# Reshaping a helical minibinder against gamma-crystallin S

An arginine on a loop of gamma-crystallin S, a structural protein of the eye lens, marked the site studied here, with a histidine and a proline close by. A 67-residue minibinder laid two helices across this loop and the surrounding surface.

Target sequence: MFKTGNRITFYEGKNFQGCRYESDRDCLDFHTDLSRCNSIRVENGIWVVYEQPNFAGNMYVLTHGEYPEYHCWMGLNDRVSSCKSIQLIGGDKCQIQLFEKGDFSGQMHESAEDCPSVMEKFHLPEIHSCKVLDGAWVFYEHPNFRGKQYFLERGEYSKPMEWGAATPLVQSFRHIAE

Starting binder sequence: MSPAIEGREMFIEELREYYKNAESNAEKLAEHLKNADDPEDRKMAIAYAKLILRTLQSMIEILKALQ

Folding the sequences together gives this model.
């Protein structure tokens, strides 16, 4: 098995047992190939895996390693149906702007580093829009990188739904590094 | 170390961390309620109440997933 390029393998059973689905690229829907996913092996690259097809439902950012059961990626069930390979393009710089209100209005805060407590650092209870200027980032609902997570790449997000969130509650965030 | 045991222990640790977070936010909420006549303290009280609510919801989700 070559260990070059992006690679992720999804397994039906725990401890890498049962039927499997392997990918080296984004996949919109592998549910018909693998209806349950109880373990994952990330051989190469950084991946976002999604509960439902078409990059929908809960999402989890996985780095190189083995995840022998779904609790290991903090999953709540054995459903994983789509995936993206994260492309870390450009330099080692990272920068994100956070806005109090939607459409990039209201008070703005900027960060070039991980934030374990948005409330303590910015006194910002909600993030309604944001701009990712450099790097790729993960938003978390709770402090210390806990809870539901949302992947963001460079671009502008005028409302929480654009990063996949139903609510504006973001209490920690960190940049994705390789 | 058994991966299955590690997985459930991770969930149990998450619950403990959520409890600590909710407790801390409850203290902040109580602090702002002392000055509830002030509109800014009411805004902050609402914010901390929402954070507590979401944390409890996350705990319930994890508890259900442990079944």
């Amino acid at each position: 098995m070559f260990k070059t390029g992006n690679r992720i393998t999804f397994y039906e059973g725990k401890n890498f047992q049962g039927c499997r689905y392997e990918s080296d690229r984004d996949c919109l829907d592998f549910h018909t190939d693998l209806s349950r996913c109880n373990s994952i092996r990330v051989e190469n690259g950084i991946w976002v895996v999604y509960e439902q097809p078409n990059f929908a439902g809960n999402m989890y950012v996985l780095t190189h390693g083995e995840y022998p059961e779904y609790h290991c990626w903090m999953g709540l069930n054995d459903r994983v149906s789509s995936c993206k390979s994260i492309q870390l393009i450009g330099g080692d710089k990272c920068q994100i702007q956070l806005f109090e209100k939607g459409d990039f209005s209201g008070q703005m805060h900027e960060s070039a580093e991980d934030c374990p407590s948005v409330m303590e650092k910015f006194h910002l209870p909600e993030i309604h829009s944001c701009k990712v200027l450099d790097g790729a980032w993960v938003f978390y609902e709770h402090p210390n990188f806990r809870g539901k997570q949302y992947f963001l790449e460079r671009g502008e997000y005028s409302k929480p739904m654009e990063w996949g969130a139903a609510t504006p509650l973001v209490q920690s965030f960190r940049h994705i590094a390789e | 170390m058994s991966p299955a045991i590690e997985g459930r222990e991770m969930f149990i640790e998450e619950l403990r961390e959520y409890y600590k977070n909710a407790e801390s936010n409850a203290e902040k909420l109580a602090e702002h309620l002392k000055n509830a006549d002030d509109p800014e303290d009411r805004k902050m009280a609402i914010a901390y109440a929402k954070l507590i609510l979401r944390t409890l919801q996350s705990m319930i989700e994890i508890l259900k997933a442990l079944q």

All structures and effects on binding described here were predicted by computation, and none is an experimental result. Each mutant was built from, and compared with, the best design so far, called the reference. Residues belong to the binder unless marked as the target's.

## Helix 1 and the charged contacts of both helices

The first mutant combined Met10→Leu and Phe11→His in helix 1 with Arg54→Lys in helix 2. Met10 had rested on target Cys72 and Met74, and Phe11 on target His71, Met74 and Leu76. Arg54 had formed a salt bridge with target Glu141 and touched target His142 and Leu169. The combination was predicted to be damaging. The binder adopted a different pose, with Leu10 on target Tyr70, His71 and Leu76, His11 just grazing that leucine, and Lys54 on target Pro168 and Leu169. With the whole interface shifted, no single change could be blamed.

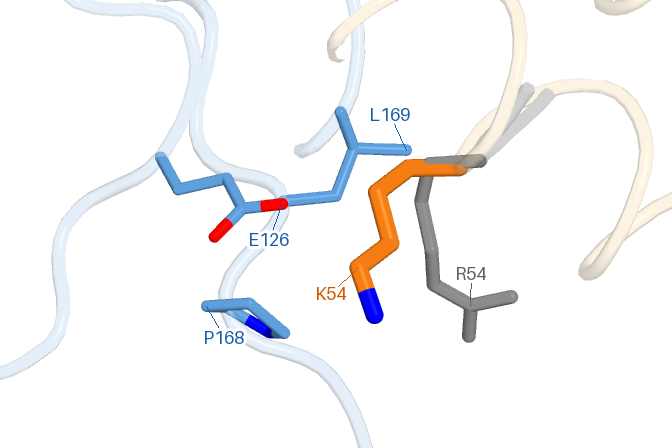
Arg54→Lys with the old binder overlaid on the new pose, showing the old side chain in gray, the new in orange, and target Glu126, Pro168 and Leu169 in blue. Dashes in these pictures mark polar contacts in a single prediction; the text follows the consensus of the predictions, so the two can differ.

Gly7→Ala added a methyl group where helix 1 had only brushed target Glu69 and His71. The result was a predicted loss. Ala7 settled against target His71, but Met10 left target Cys72, and both Phe11 and Ala65 left target Leu76. The helix probably passed so close to the target here that even a small side chain disturbed the packing farther along.

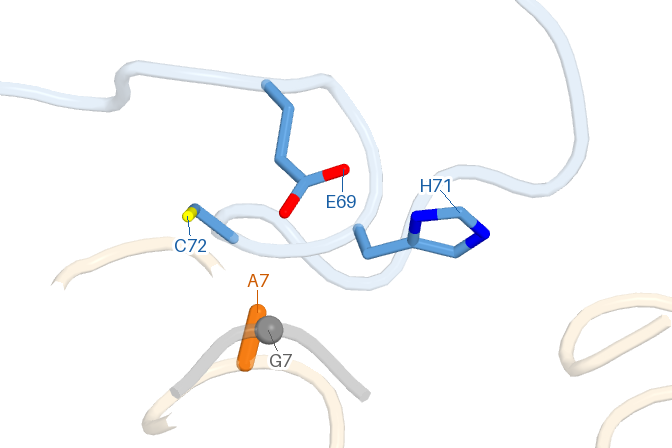
Gly7→Ala beside target Glu69, His71 and Cys72.

Next came Phe11→His, Glu17→Asp and Ala65→Trp. Phe11 had covered the target's His71, Met74 and Leu76 patch, Glu17 had leaned on target Arg146, and Ala65, late in helix 2, had met target Leu76. Together they were predicted to be damaging. Asp17 formed a salt bridge with target Arg146, and Trp65 hydrogen-bonded to the backbone of target Leu76. However, His11 kept only the leucine of its patch, and Glu14 lost its own salt bridge to the arginine. The new polar contacts may have come at the expense of more useful ones.

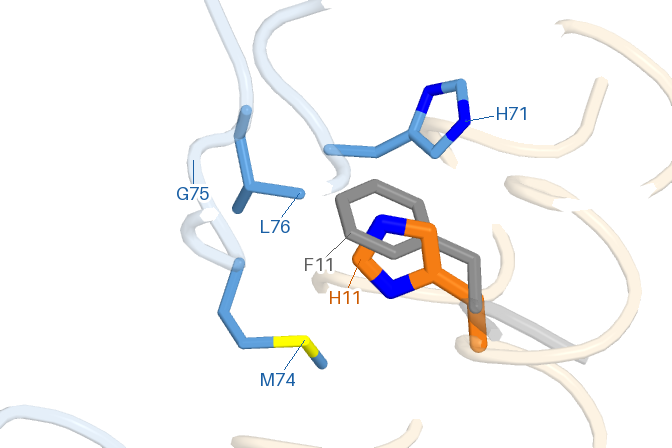
Phe11→His with target His71, Met74, Gly75 and Leu76.

Another mutant joined Phe11→His and Arg54→Lys to Glu14→Asp. Besides the patch under Phe11 and the pairing of Arg54 with target Glu141, this involved Glu14, which had lain against target Met74 while bridging to target Arg146. The set was predicted to be tolerated, and the reference stayed. Asp14 and Lys54 preserved both salt bridges, His11 hydrogen-bonded to target His71 and the backbone of target Gly75, and Glu61 gained a salt bridge with target Lys148. These polar contacts plausibly made up for some lost packing.

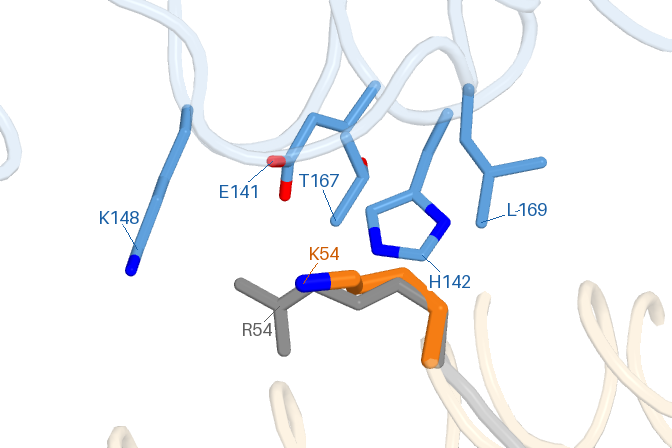
Arg54→Lys among target Glu141, His142, Lys148, Thr167 and Leu169.

Gly7→Ser, Glu14→Gln and Glu61→Phe altered the glycine near target His71, the salt-bridge partner of target Arg146, and a helix 2 residue resting on target Leu76. A large predicted loss followed. The binder moved to another pose, where Gln14 lay on target Leu76 and neither Ser7 nor Phe61 held a lasting contact. Glutamine lacks the charge needed for a salt bridge, which may have released an anchor, although the other changes could also have contributed.

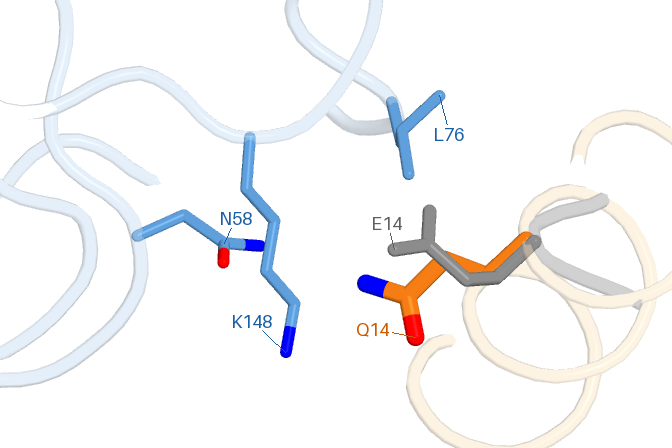
Glu14→Gln with target Asn58, Leu76 and Lys148, the old binder superimposed on the new pose.

Arg8→Tyr, Phe11→Tyr and Arg54→Phe were then tried together. Arg8 had skimmed target Glu69, Phe11 had occupied the patch around target Met74, and Arg54 had paired with target Glu141 near the like charge of target Lys148. The prediction was essentially unchanged. Tyr8 found no steady partner, while Tyr11 kept the patch and added a hydrogen bond to the backbone of target Gly75. Phe54 lay against target Glu141, His142 and Leu169, suggesting that a salt bridge was dispensable at this position.

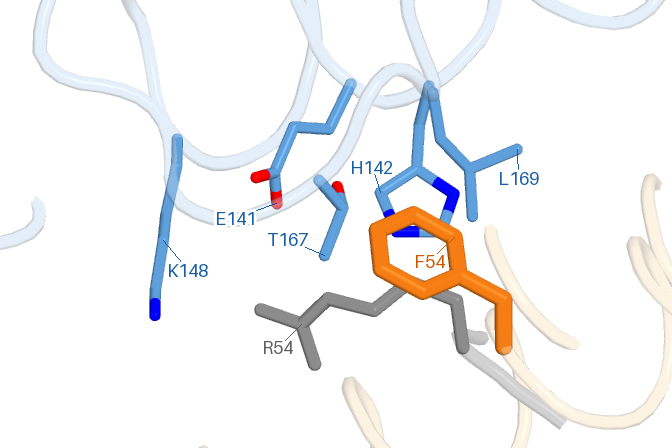
Arg54→Phe surrounded by target Glu141, His142, Lys148, Thr167 and Leu169.

On its own, Phe11→Ala removed the ring that had spanned target His71, Met74 and Leu76. It was predicted to be tolerated, leaving the starting design as the reference. Ala11 touched only target His71, so the ring apparently contributed less than its broad contact implied.

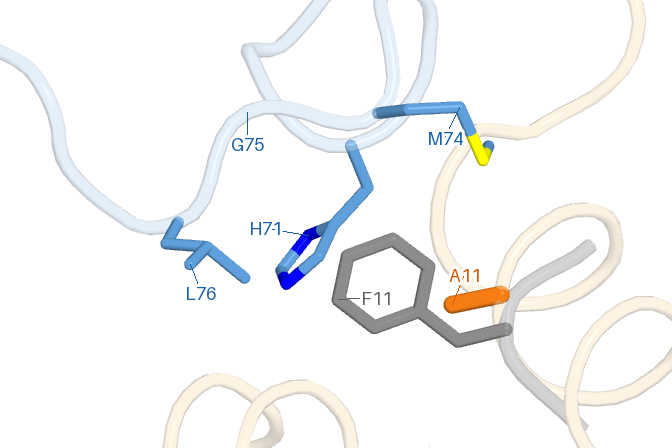
Phe11→Ala facing target His71, Met74, Gly75 and Leu76.

## Around target His142 and Pro143

Farther along helix 1, Asn21→Thr replaced a residue that had sat against target Pro143. This change was predicted to be advantageous, and the mutant became the reference. Thr21 touched the same proline, so the contacts alone did not explain the gain. Its methyl group may have suited the nonpolar ring better than an amide did.

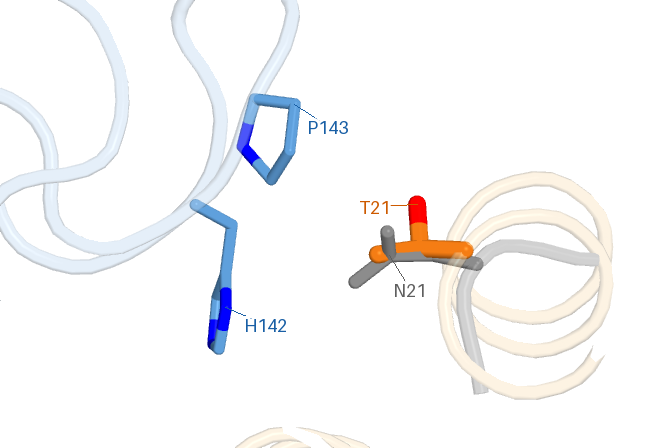
Asn21→Thr next to target His142 and Pro143.

In helix 2, Ser58→Thr enlarged a residue that had both touched and hydrogen-bonded to target His142. The mutant showed a predicted loss. Thr58 retained both interactions, and Tyr18 gained contact with target Arg146, leaving no obvious cause. One possibility is that a branched side chain fitted this helical position less comfortably.

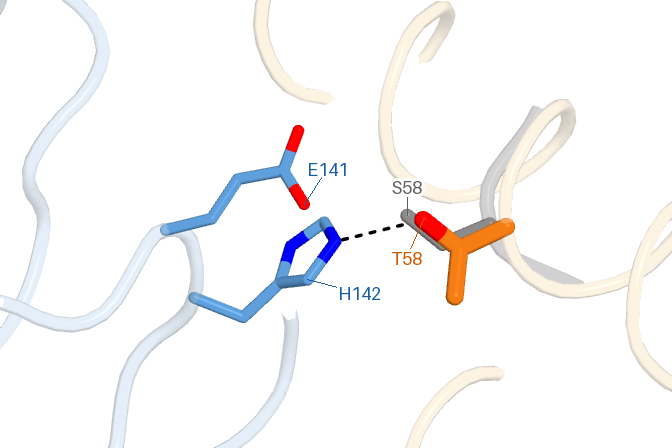
Ser58→Thr beside target Glu141 and His142.

The next mutant carried Met10→Leu, Asn25→Phe and Thr55→Ile. Met10 had contacted target Cys72 and Met74, Asn25 had lacked a steady partner, and Thr55 had scarcely reached target His142. These brought a predicted gain, and all three joined Thr21 in the reference. Leu10 kept target Cys72, Phe25 lay on target Pro143, Ile55 pressed against target His142, and Tyr18 reached target Arg146. Aromatic rings often pack well on proline, and fuller nonpolar cover of this loop was a likely benefit, but none of the changes was tested alone.

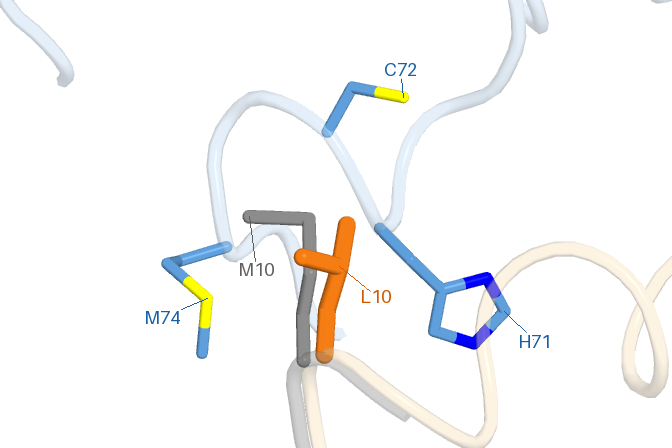
Met10→Leu with target His71, Cys72 and Met74.

## The target Met74 patch and the binder's outer surface

Phe11→His was now made alone, putting a more polar ring where phenylalanine had touched target His71, Met74 and Leu76. It was predicted to be damaging. His11 kept the first two contacts and hydrogen-bonded to the backbone of target Gly75, but lost the leucine. Since alanine had lost it too without penalty in the earlier reference, the cost may instead have come from partly burying a polar ring.

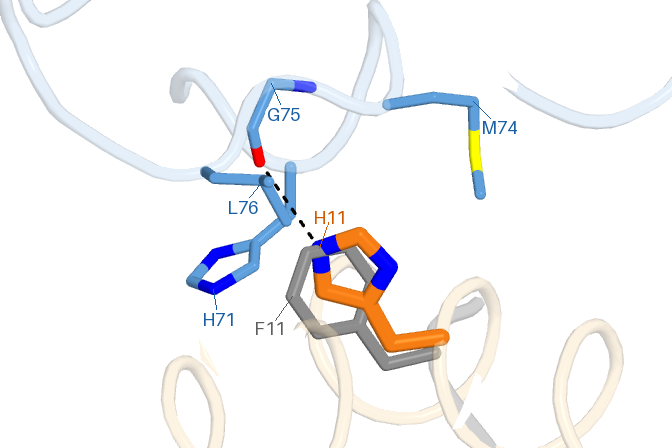
Phe11→His against target His71, Met74, Gly75 and Leu76.

Phe11→Gly took the side chain away from that same patch entirely. The outcome was a predicted loss. Gly11 made no stable contact, whereas alanine had still reached target His71. Glycine also favors helices much less, which could explain the difference, though the two were tested in different references.

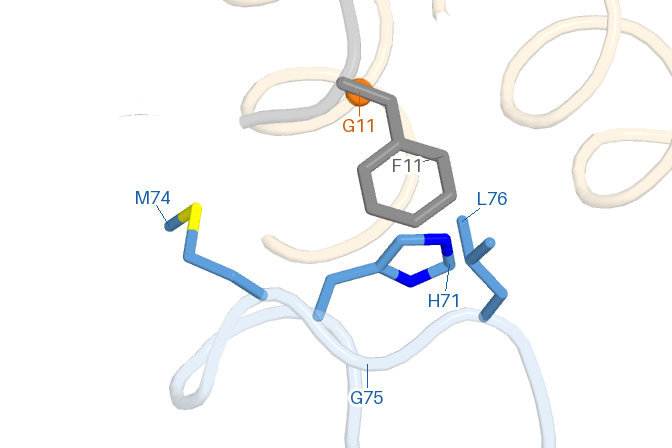
Phe11→Gly near target His71, Met74, Gly75 and Leu76.

Glu40→Lys reversed a charge at a helix 2 position with no lasting target contact. The reversal was predicted to be neutral and was not kept. Lys40 also stayed clear of the target, presumably too far away for its charge to matter.

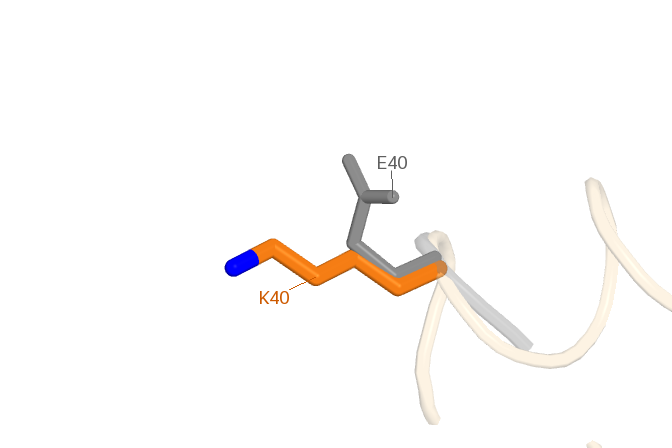
Glu40→Lys, with no target residue near enough to be drawn.

Met1→Val, Phe11→His and Ser58→Thr changed the free amino terminus, the ring on the target Met74 patch, and the hydrogen-bond partner of target His142. This mutant was predicted to be damaging. Val1 remained free, Thr58 kept its hydrogen bond, and His11 held only target His71, while Glu14 lost its packing and salt bridge with target Arg146. The histidine and threonine changes had each been unfavorable alone, so both may have contributed.

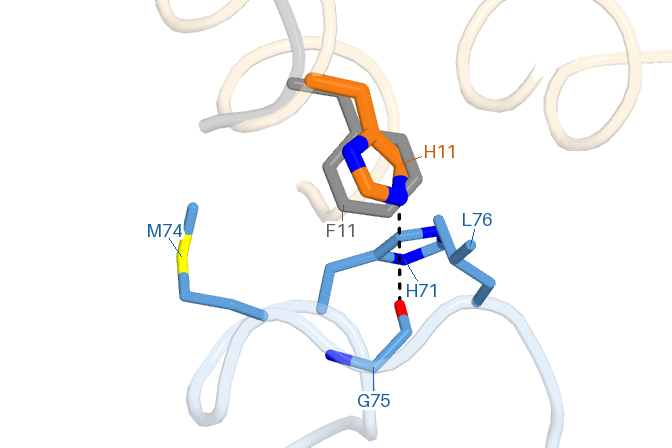
Phe11→His shown with target His71, Met74, Gly75 and Leu76.

## The binder's glutamates, helix ends and rim

Glu14→Leu, Glu61→Val and Gln67→Asn came as a set. Glu14 had engaged target Met74 and Arg146, Glu61 had rested on target Leu76, and the terminal Gln67 had grazed target Tyr70. The predicted loss was large. None of the new residues made a steady contact. Removal of the salt bridge to target Arg146 was again a plausible cause, but both mutants that neutralized Glu14 also replaced Glu61, so their roles could not be separated.

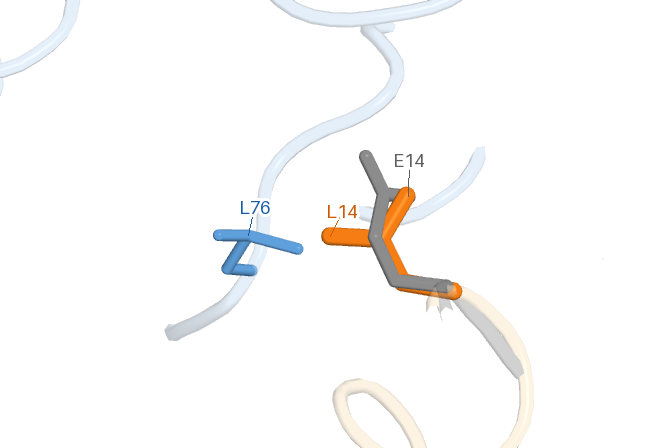
Glu14→Leu and target Leu76, with the old binder overlaid on the new pose.

Near the binder's ends, Ala4→Gln, Glu6→Arg and Gln67→Met replaced residues in faint contact with target Lys14, Glu69 and Tyr70, respectively. They were predicted to be tolerated but were not adopted. Arg6 still only brushed target Glu69, and the others had no steady partner. Opposite charges at this rim were probably too loosely held to pair usefully.

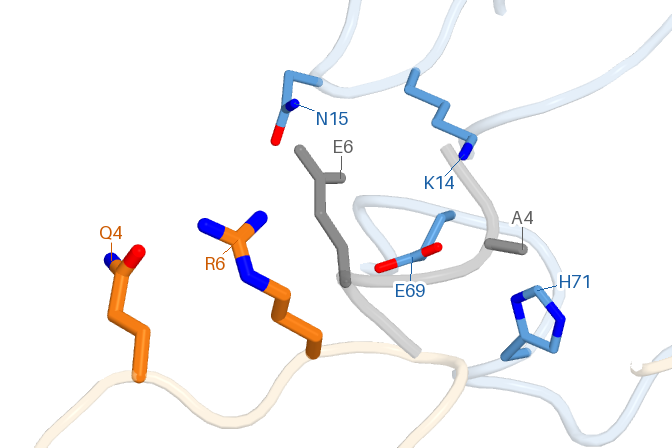
Glu6→Arg and Ala4→Gln near target Lys14, Asn15, Glu69 and His71.

Ala36→Leu enlarged a residue in the loop between the helices, which had made no stable target contact. Neither gain nor loss was predicted, and the reference stood. Leu36 likewise touched nothing steadily on the target, so its added bulk seemingly had no surface to cover.

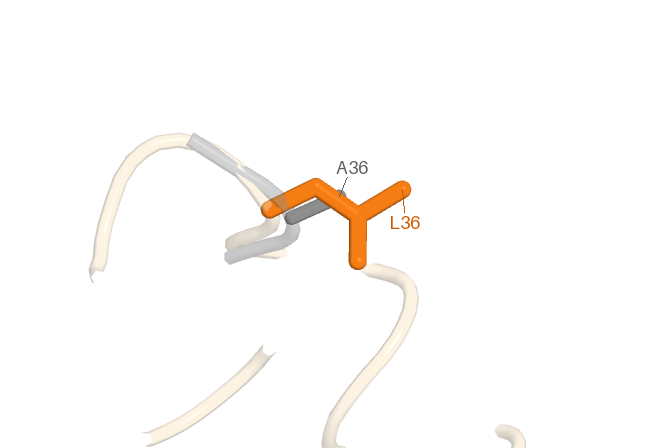
Ala36→Leu, with no target residue close enough to show.

Pro3→Trp and Glu6→Trp were combined with Arg54→Lys. The first two positions had lightly touched target Glu69, and in this reference Arg54 rested only on target Leu169. The changes were predicted to be tolerated, with no advantage. Trp3 reached target Asn15, Trp6 found no partner, and Lys54 lay against target His142 and Leu169. Large rings at the rim appeared to add little.

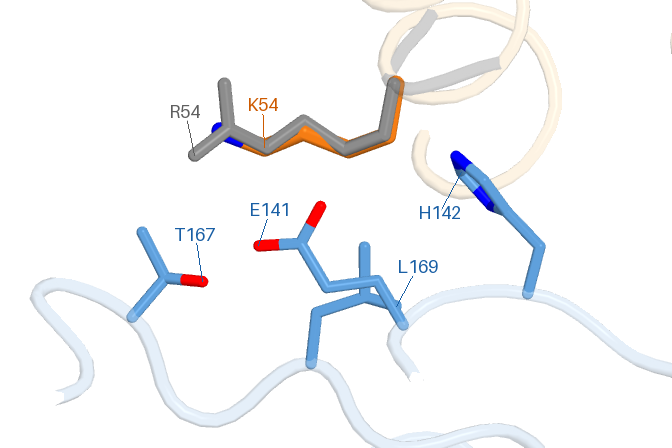
Arg54→Lys with target Glu141, His142, Thr167 and Leu169.

## The whole interface

The best design carried Met10→Leu, Asn21→Thr, Asn25→Phe and Thr55→Ile, which amounted to a large predicted gain over the start, with a confidently modelled interface.

Final binder sequence: MSPAIEGRELFIEELREYYKTAESFAEKLAEHLKNADDPEDRKMAIAYAKLILRILQSMIEILKALQ

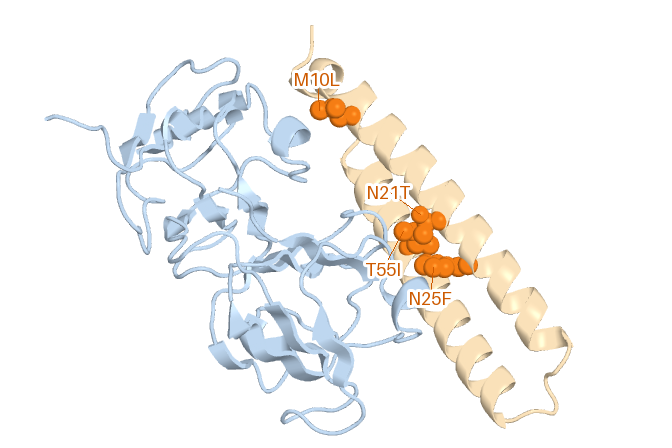
The final complex, with the target in pale blue, the binder in pale orange, and side chains that differ from the start as orange spheres.

The predictions favored close, largely nonpolar cover of the target's His142 and Pro143 loop: Thr21 and Phe25 on the proline, and Ile55 with a small, hydrogen-bonding Ser58 on the histidine. Phe25 and Ile55 were supported only as a group with Leu10, which sat on target Cys72. The favored designs also kept an acidic residue at position 14 to pair with target Arg146, and Glu61 beside target Leu76. Tyr18 hydrogen-bonded to the backbone of target Gly147, while Met44, Ala47, Tyr48 and Leu51 covered target Met119, Pro125 and Gln171, although these binder positions were never varied.

Position 7 was best left as glycine. Position 11 suited phenylalanine and, in the starting background, accepted alanine or, alongside other changes, tyrosine. Position 54 accepted lysine or phenylalanine in some combinations. The predictions argued against histidine or glycine at 11, threonine at 58, and removing the charges at 14 and 61 together, while extra bulk or altered charge at the binder's ends and outer surface offered no predicted benefit.